The target is bacterial cytochrome c6: MNRMIRIGVAATLALSASVAMAQAGADTYKSKCAMCHGADGLAQTGAGKAMKVPSVKDFKPGDDLIAITTDGKGKMPSYKGKLTDPQIKEVVSYLKSLGK

The starting binder is a nanobody, numbered sequentially along its chain: QVQLQESGGGSVQAGGSLTLSCAASGYTDNIHLMGWFRQAPGKENEGVAAIIIFLDSITYADSVKGRFTISRDNAKDTVYLRMNSLKPEDTAIYYCASIRSDPGSHKITEYWGQGTQVTVSS

The two are predicted to dock like this:
Amino acid sequence: MNRMIRIGVAATLALSASVAMAQAGADTYKSKCAMCHGADGLAQTGAGKAMKVPSVKDFKPGDDLIAITTDGKGKMPSYKGKLTDPQIKEVVSYLKSLGK
Amino acid sequence: QVQLQESGGGSVQAGGSLTLSCAASGYTDNIHLMGWFRQAPGKENEGVAAIIIFLDSITYADSVKGRFTISRDNAKDTVYLRMNSLKPEDTAIYYCASIRSDPGSHKITEYWGQGTQVTVSS
């Protein structure tokens, strides 16, 4: 009984942590990035269009999105020191998933 | 709800200066961007200058860099656009905008002012 309970608890905690991390990446994108990039990554917000933000579907294959998000590029601001490196990786991964 | 009140527009000669102001009122928590946008007759809406509040970051359109300065009064939820060395091509309706993100739903809501006319004559 105790061995089965411990195995079930461990699996539940691992799943809960994975869901929380995926939710945190999506939450960060929606709260900090979507105002310009759009909830769908297509940059169809008023600000996104007016600032000529590229749609995720138009990103160049060679662009280093982690470096661009970290250091900024043109009108895209730097998130260095405002998001951690893991947070930037998570949000870029989420944004790439919107482009598929 | 957020209300935006613009002021400071008008007519000036080329080379002149104007300062626009935009006061945000109502429920201003979770505003992540405040900025100025403009639309000239027959042209698309164009971002002029913006403050991305979460980042303490400012961005400008290339056409206004070095001539325009955006600033924010943190205590008053007011943003200013100081426009120097104005050119006829700066003639447009200038809109203040503010963008908030709801913490729970993550819904993005854009609030736009009514616009203020800036006319620069040669």

All structures and binding outcomes described here come from computation, and none has been measured.

## Variant 1: F54W and L55D

Both swaps fall in the binder's CDR2. Phe54 lies against the target's Lys32, Tyr79, Lys82 and Leu83, and Leu55 against Pro77, Tyr79 and Lys82. Computed binding goes down sharply, and the binder can no longer be placed reliably. Tryptophan may be too bulky, or aspartate too polar beside the proline and tyrosine rings. The starting design stays.

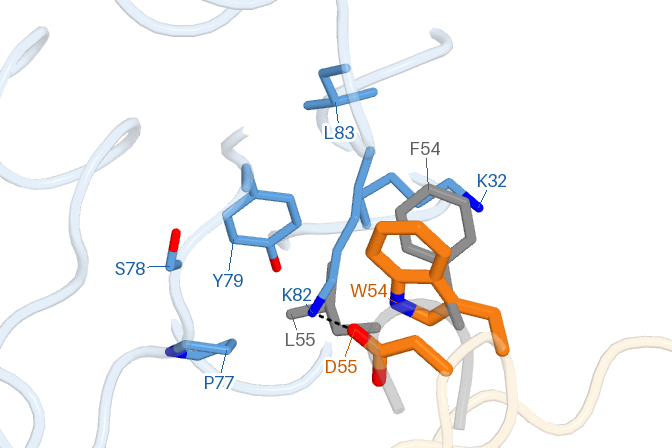
F54W and L55D near target Lys32, Pro77, Tyr79 and Lys82, with old side chains gray, new ones orange and target residues blue. Dashes in these pictures mark polar contacts in a single prediction; only those that persist from model to model count as bonds in the text.

## Variant 2: H32K and H106Y

In CDR1, His32 hydrogen-bonds to the backbone of target Ser31 and rests on Met35. In CDR3, His106 meets target Asp27 and Lys30. Predicted binding is essentially unchanged, so neither swap is kept. Lys32 on the binder retains the Met35 contact but loses the hydrogen bond, while Tyr106 also reaches Ser31.

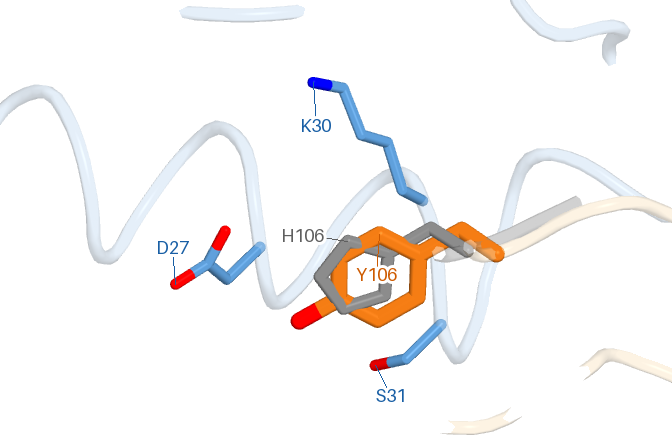
H106Y beside target Asp27, Lys30 and Ser31.

## Variant 3: T59G and I108V

Thr59 in CDR2 only grazes target Met51 and Lys75, while Ile108 in CDR3 covers Ala34 and Met35. The pair is predicted to bind far worse, with no dependable docking position, and is dropped. Both swaps remove side-chain bulk, and glycine may also loosen the backbone, but this variant cannot separate those effects.

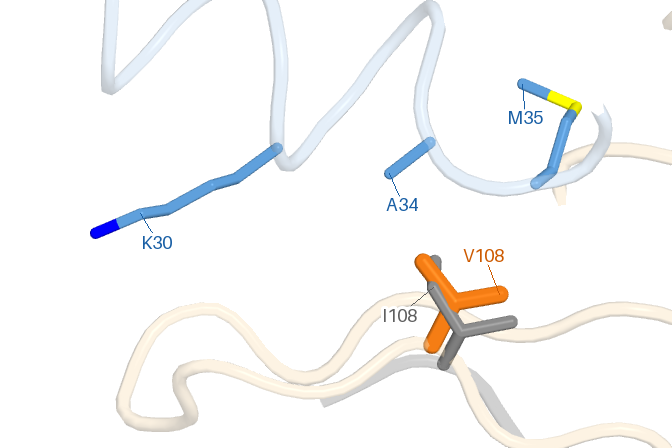
I108V near target Lys30, Ala34 and Met35.

## Variant 4: S101V and H106Y

Ser101 in CDR3 brushes target Lys30 and Ser31, close to where His106 meets Asp27 and Lys30. Together the swaps are predicted to boost binding, and this becomes the best design so far. Val101 adds a light touch on Met35, and Tyr106 extends to Ser31, so the pair probably covers this helical surface more fully. H106Y brought no gain alongside H32K, which hints at a role for valine without isolating it.

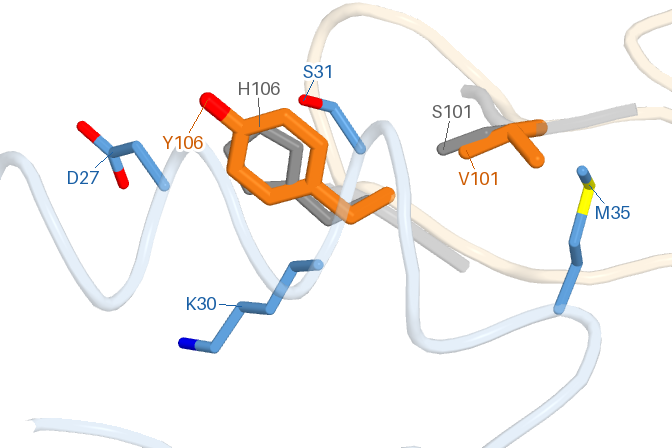
S101V and H106Y facing target Asp27, Lys30, Ser31 and Met35.

## Variant 5: S57M and I108Y

Ser57 in CDR2 just reaches target Pro77, and Ile108 sits over Ala34 and Met35. This variant is predicted to bind much worse and is set aside. Met57 contacts Pro77 and Ser78, while Tyr108 spreads to Gly38, Ala39 and Thr45 and hydrogen-bonds to the Ala39 backbone. Elsewhere, binder Leu33 loses Met35, and Phe54 trades Lys82 and Leu83 for Met35. The larger side chains may make their extra contacts by disturbing the overall fit.

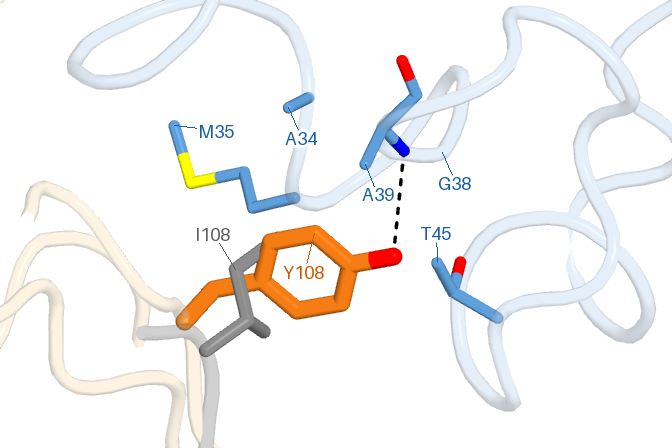
I108Y among target Ala34, Met35, Gly38, Ala39 and Thr45.

## Variant 6: I99V

Ile99 in CDR3 presses against target Met35. With valine, computed binding holds level, and the swap is not adopted. The shorter side chain only skims the methionine, suggesting that close contact from this position is dispensable.

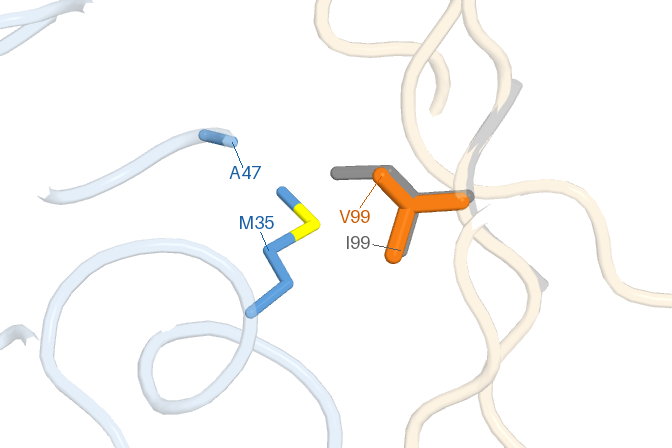
I99V near target Met35 and Ala47.

## Variant 7: I53T

Ile53 lies in CDR2 and has no consistent contact with the target. Computed binding goes up, making this the best design so far. Thr53 makes no steady contact either, but its neighbors shift. Binder Ile52 moves from Pro77 to Met35, Phe54 leaves Lys82 and Leu83 for Met35, and Asp56 forms a salt bridge with Lys82. The benefit is probably indirect, with the smaller, more polar residue letting the loop settle differently.

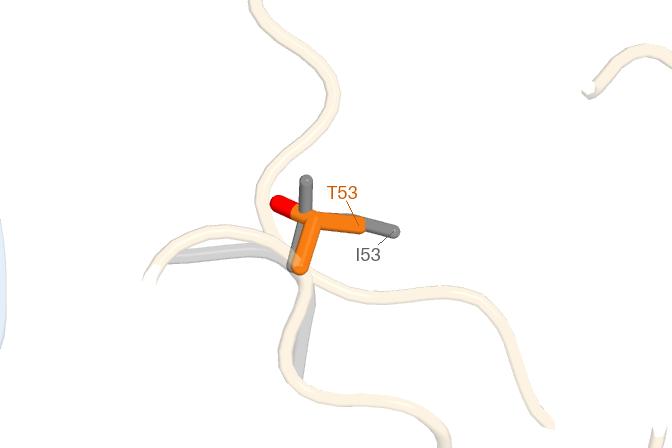
I53T, with no target residue close enough to be drawn.

## Variant 8: I99F

The Ile99 side chain, which contacts target Met35, now becomes aromatic. The swap is predicted to diminish binding and is discarded. Phe99 reaches Gly46 and Ala47 as well as Met35, but binder Phe37 loses Ala47, and Glu110 loses both its packing against Gly46 and its hydrogen bond to Ala47. Since valine was tolerated, the likely problem is a ring that crowds out its neighbors.

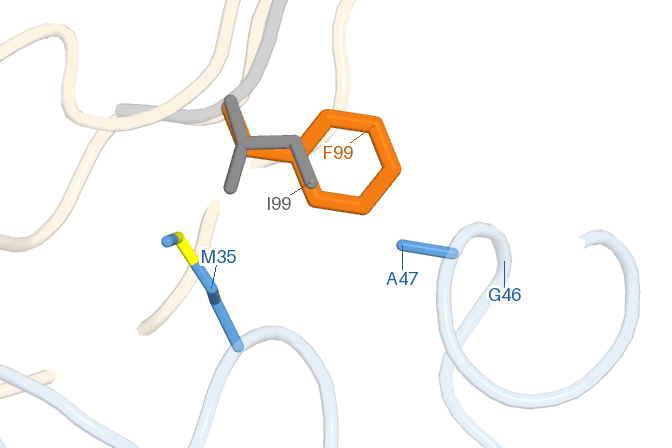
I99F against target Met35, Gly46 and Ala47.

## Variant 9: I108V

Ile108, over target Ala34 and Met35, is shortened with no accompanying swap. Predicted binding stays about the same, and isoleucine remains. Val108 keeps Met35 and gives up Ala34, apparently at little cost. That casts suspicion on T59G, or on the combination, in variant 3, although the surrounding design has since changed.

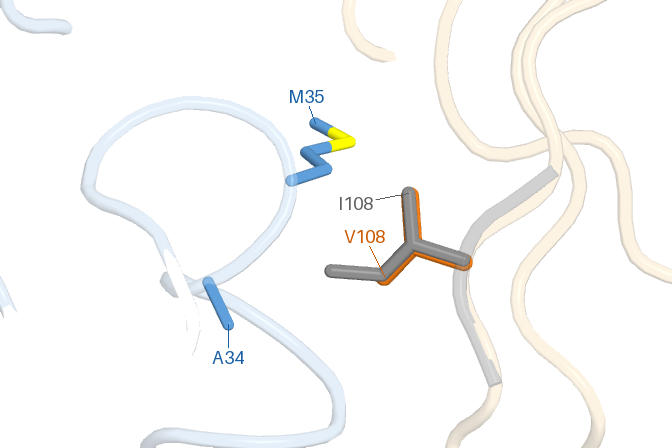
I108V beside target Ala34 and Met35.

## Variant 10: Y106L and I108V

Binder Tyr106 spans target Asp27, Lys30 and Ser31, and Ile108 covers Ala34 and Met35. The variant is predicted to bind about as well as the best design so far, which it does not replace. Leu106 loses Ser31 and Val108 loses Ala34, while framework Phe37 picks up Met51. Position 106 evidently does not need an aromatic ring.

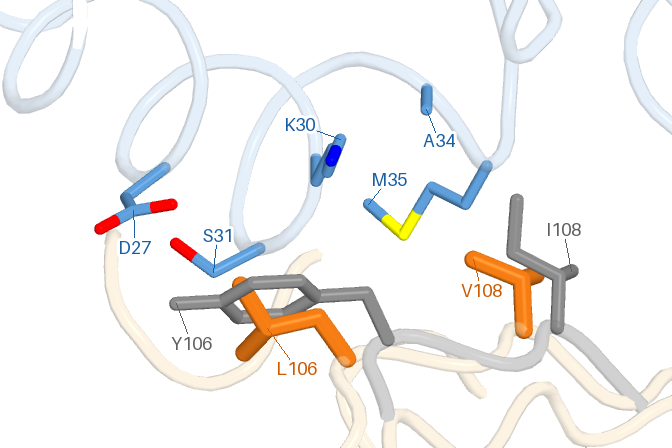
Y106L and I108V along target Asp27, Lys30, Ser31, Ala34 and Met35.

## Variant 11: L33F and F54A

Leu33 in CDR1 touches target Met35, and Phe54 now lies among Lys32, Met35 and Tyr79. Computed binding goes down, and both swaps are left behind. Phe33 contacts Cys36 and Met51 instead of Met35, and Ala54 offers only a backbone hydrogen bond to Lys32. Binder Leu55 and Asp56 gain backbone hydrogen bonds to Lys82, but the salt bridge disappears, as does Ile52's contact with Met35. Uncovering that methionine is a plausible cause, though either swap could be responsible.

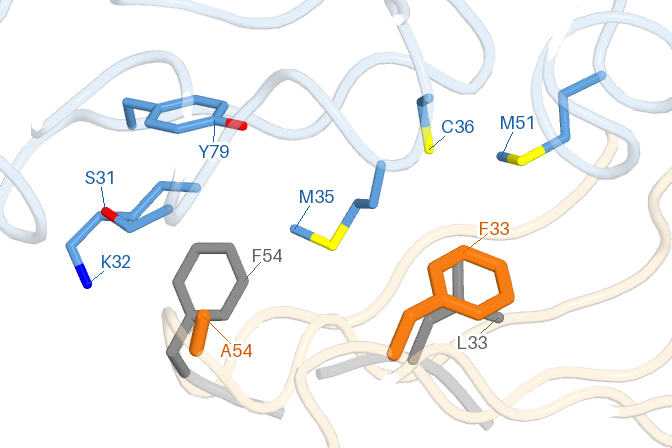
L33F and F54A near target Lys32, Met35, Cys36, Met51 and Tyr79.

## Variant 12: I108P

Proline replaces the binder's Ile108 above target Ala34 and Met35. The result is predicted to bind worse, so isoleucine stays. Pro108 touches the same residues, and binder Phe37 gains Met51, so the contacts do not explain the decline. Proline's constrained backbone may suit CDR3 poorly.

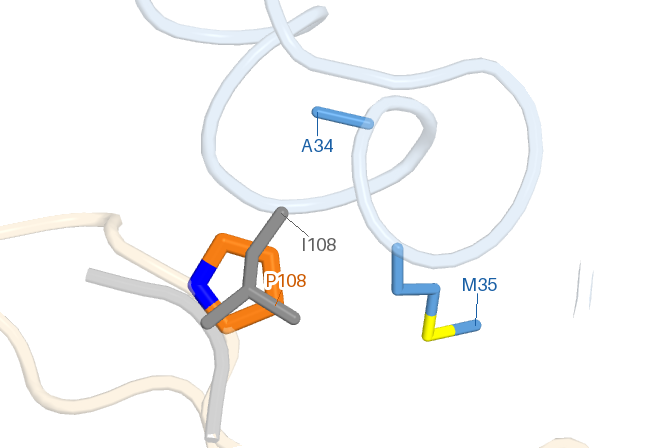
I108P over target Ala34 and Met35.

## Variant 13: A50L

The binder's Ala50, in CDR2, has only a glancing contact with target Met51. Leucine leaves predicted binding much as it was and is not retained. It meets Met51 more fully, and binder Thr59 settles against Lys75, but Ile52 moves from Met35 back to Pro77. These gains and losses may cancel.

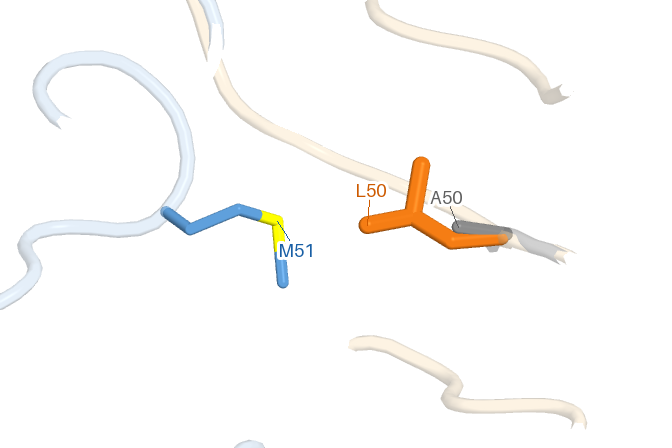
A50L next to target Met51.

## Variant 14: L55P

Leu55 in CDR2 rests on target Pro77, Tyr79 and Lys82. There is no appreciable change in computed binding, and leucine stays. Pro55 keeps those partners and adds a backbone hydrogen bond to Lys82. Binder Ile52 and Phe54 return to their starting contacts, and the Asp56 salt bridge is lost. A compact nonpolar residue seems sufficient here, and that salt bridge appears replaceable.

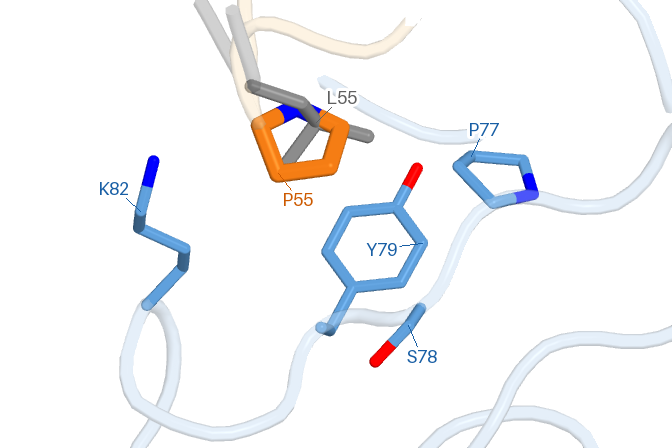
L55P beside target Pro77, Ser78, Tyr79 and Lys82.

## Variant 15: T59Y

Binder Thr59 is in marginal contact with target Met51, Gly74 and Lys75. Tyrosine is predicted to bind comparably and is not carried forward. Its ring lies against Met51 and Lys75, and binder Phe37 also gains Met51. As with A50L, there seems to be room near Met51 but little reward for filling it.

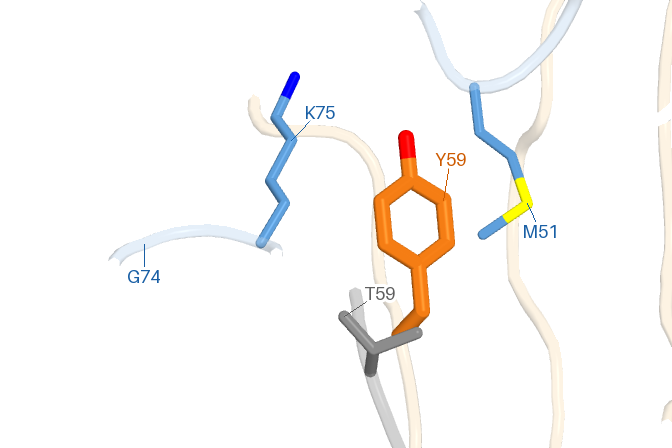
T59Y near target Met51, Gly74 and Lys75.

## Variant 16: E110H

Glu110 in CDR3 lies against target Gly46 and hydrogen-bonds to the backbone of both Gly46 and Ala47. Histidine is predicted to diminish binding, and glutamate stays. His110 keeps the Ala47 bond but loses the one to Gly46. Binder Phe37 also loses Ala47, although Tyr106 gains a hydrogen bond to Asp27. A carboxylate probably suits the exposed backbone NH groups at the start of this helix better than an imidazole does.

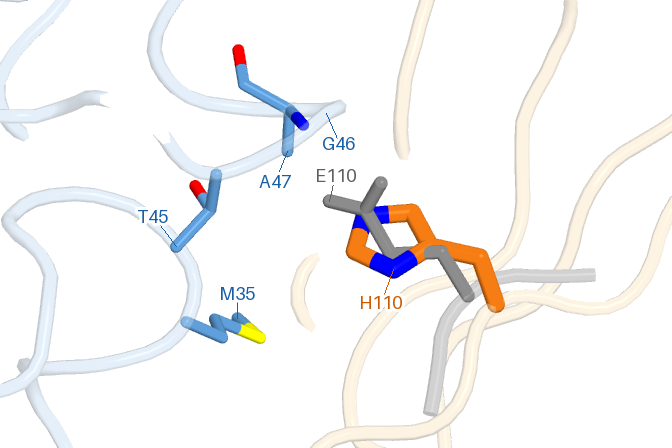
E110H near target Thr45, Gly46 and Ala47.

## Variant 17: L55N and I108P

Leu55 contacts target Pro77, Tyr79 and Lys82, while Ile108 contacts Ala34 and Met35. Computed binding goes down steeply, no trustworthy binding position emerges, and the pair is dropped. I108P alone did less damage, so asparagine probably adds to the loss. Both variants with a polar residue at 55 fare very poorly, though each carries another swap.

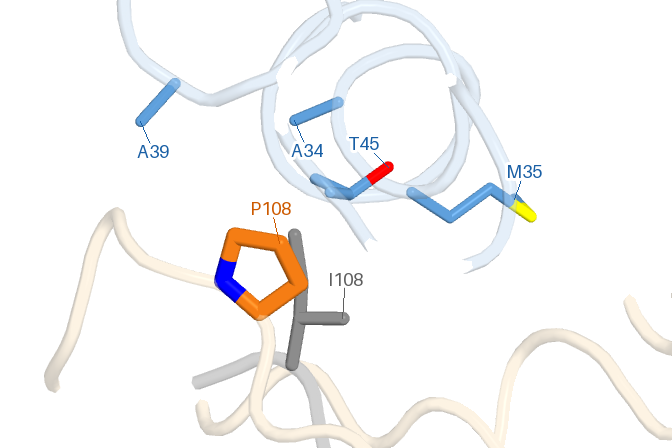
I108P near target Ala34, Met35, Ala39 and Thr45.

## Variant 18: L33G

This swap removes the side chain of binder Leu33, which lies against target Met35. The variant is predicted to bind far worse and is not kept. Gly33 hardly reaches Met35, and binder Phe54 loses it too. New contacts from Phe37 to Met51 and Ile52 to Pro77 do not compensate. Glycine likely leaves a gap beside the methionine and may make CDR1 more flexible.

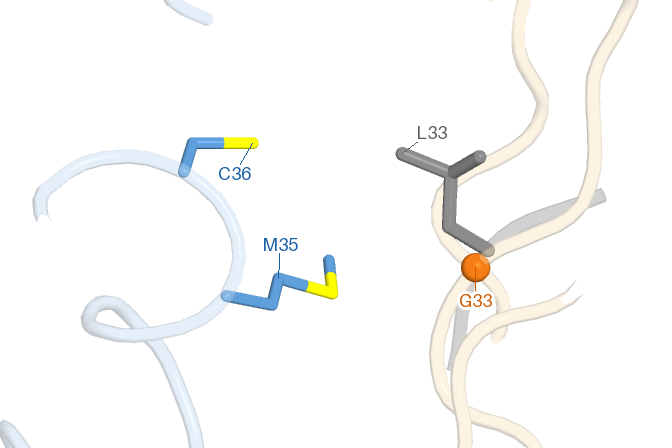
L33G beside target Met35 and Cys36.

## Variant 19: H32K

His32, which touches target Met35 and hydrogen-bonds to the Ser31 backbone, is now changed alone. Predicted binding is about level, so histidine stays. Lysine keeps Met35 but loses the hydrogen bond. Binder Leu33 and Ile52 slip off Met35, while Phe37 gains Met51, Ile52 gains Pro77, and Tyr106 hydrogen-bonds to Asp27. The Ser31 bond seems expendable, and these new contacts may offset the losses around Met35.

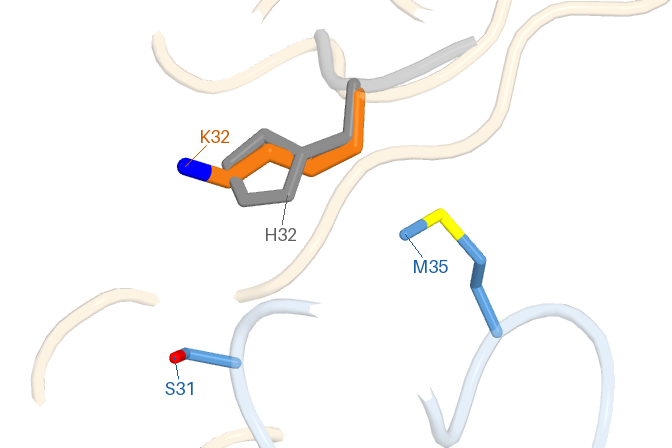
H32K near target Ser31 and Met35.

## What the target wants from a binder

The best design overall is variant 7, which carries I53T, S101V and H106Y: QVQLQESGGGSVQAGGSLTLSCAASGYTDNIHLMGWFRQAPGKENEGVAAIITFLDSITYADSVKGRFTISRDNAKDTVYLRMNSLKPEDTAIYYCASIRVDPGSYKITEYWGQGTQVTVSS

It is predicted to bind far better than the starting nanobody, and its interface is modelled with confidence.

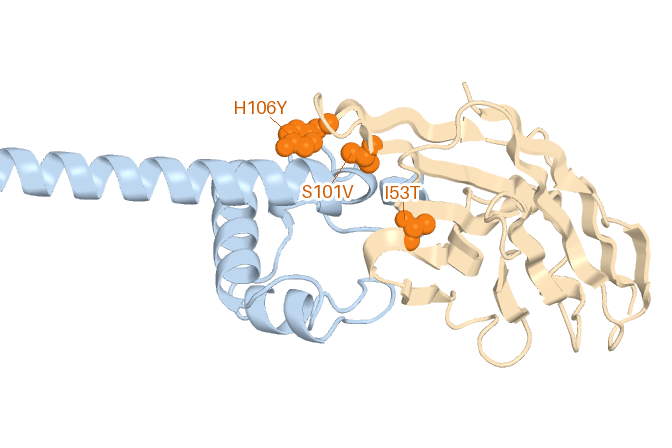
The whole final complex, with the target pale blue, the binder pale orange and the side chains that differ from the start as orange spheres.

The predictions favor a snug, largely nonpolar enclosure for target Met35, built from binder His32, Leu33, Ile52, Phe54, Ile99 and Ile108. Leucine at 33 looks especially important. Positions 99 and 108 suit isoleucine or valine, and position 32 accepts histidine or lysine.

On one side, the predictions favor keeping Phe54 against target Lys32 and Tyr79, with leucine or proline at 55 against Pro77, Tyr79 and Lys82. Threonine is preferred to isoleucine at 53, even without touching the target. On the other side, glutamate at 110 suits the backbone of target Gly46 and Ala47, while framework Phe37, Asn45 and Gly47 meet target Ala50. Along target Asp27, Lys30 and Ser31, valine at 101 is favored together with tyrosine at 106, where leucine also appears tolerated.

The clearest swaps to avoid are glycine at 33, phenylalanine at 99, proline at 108 and histidine at 110. Polar residues at 55, tryptophan or alanine at 54, phenylalanine at 33, methionine at 57, glycine at 59 and tyrosine at 108 are suspect, but were tested only in pairs. Extra contact alone does not raise predicted binding, and it can be costly when it displaces what already fits.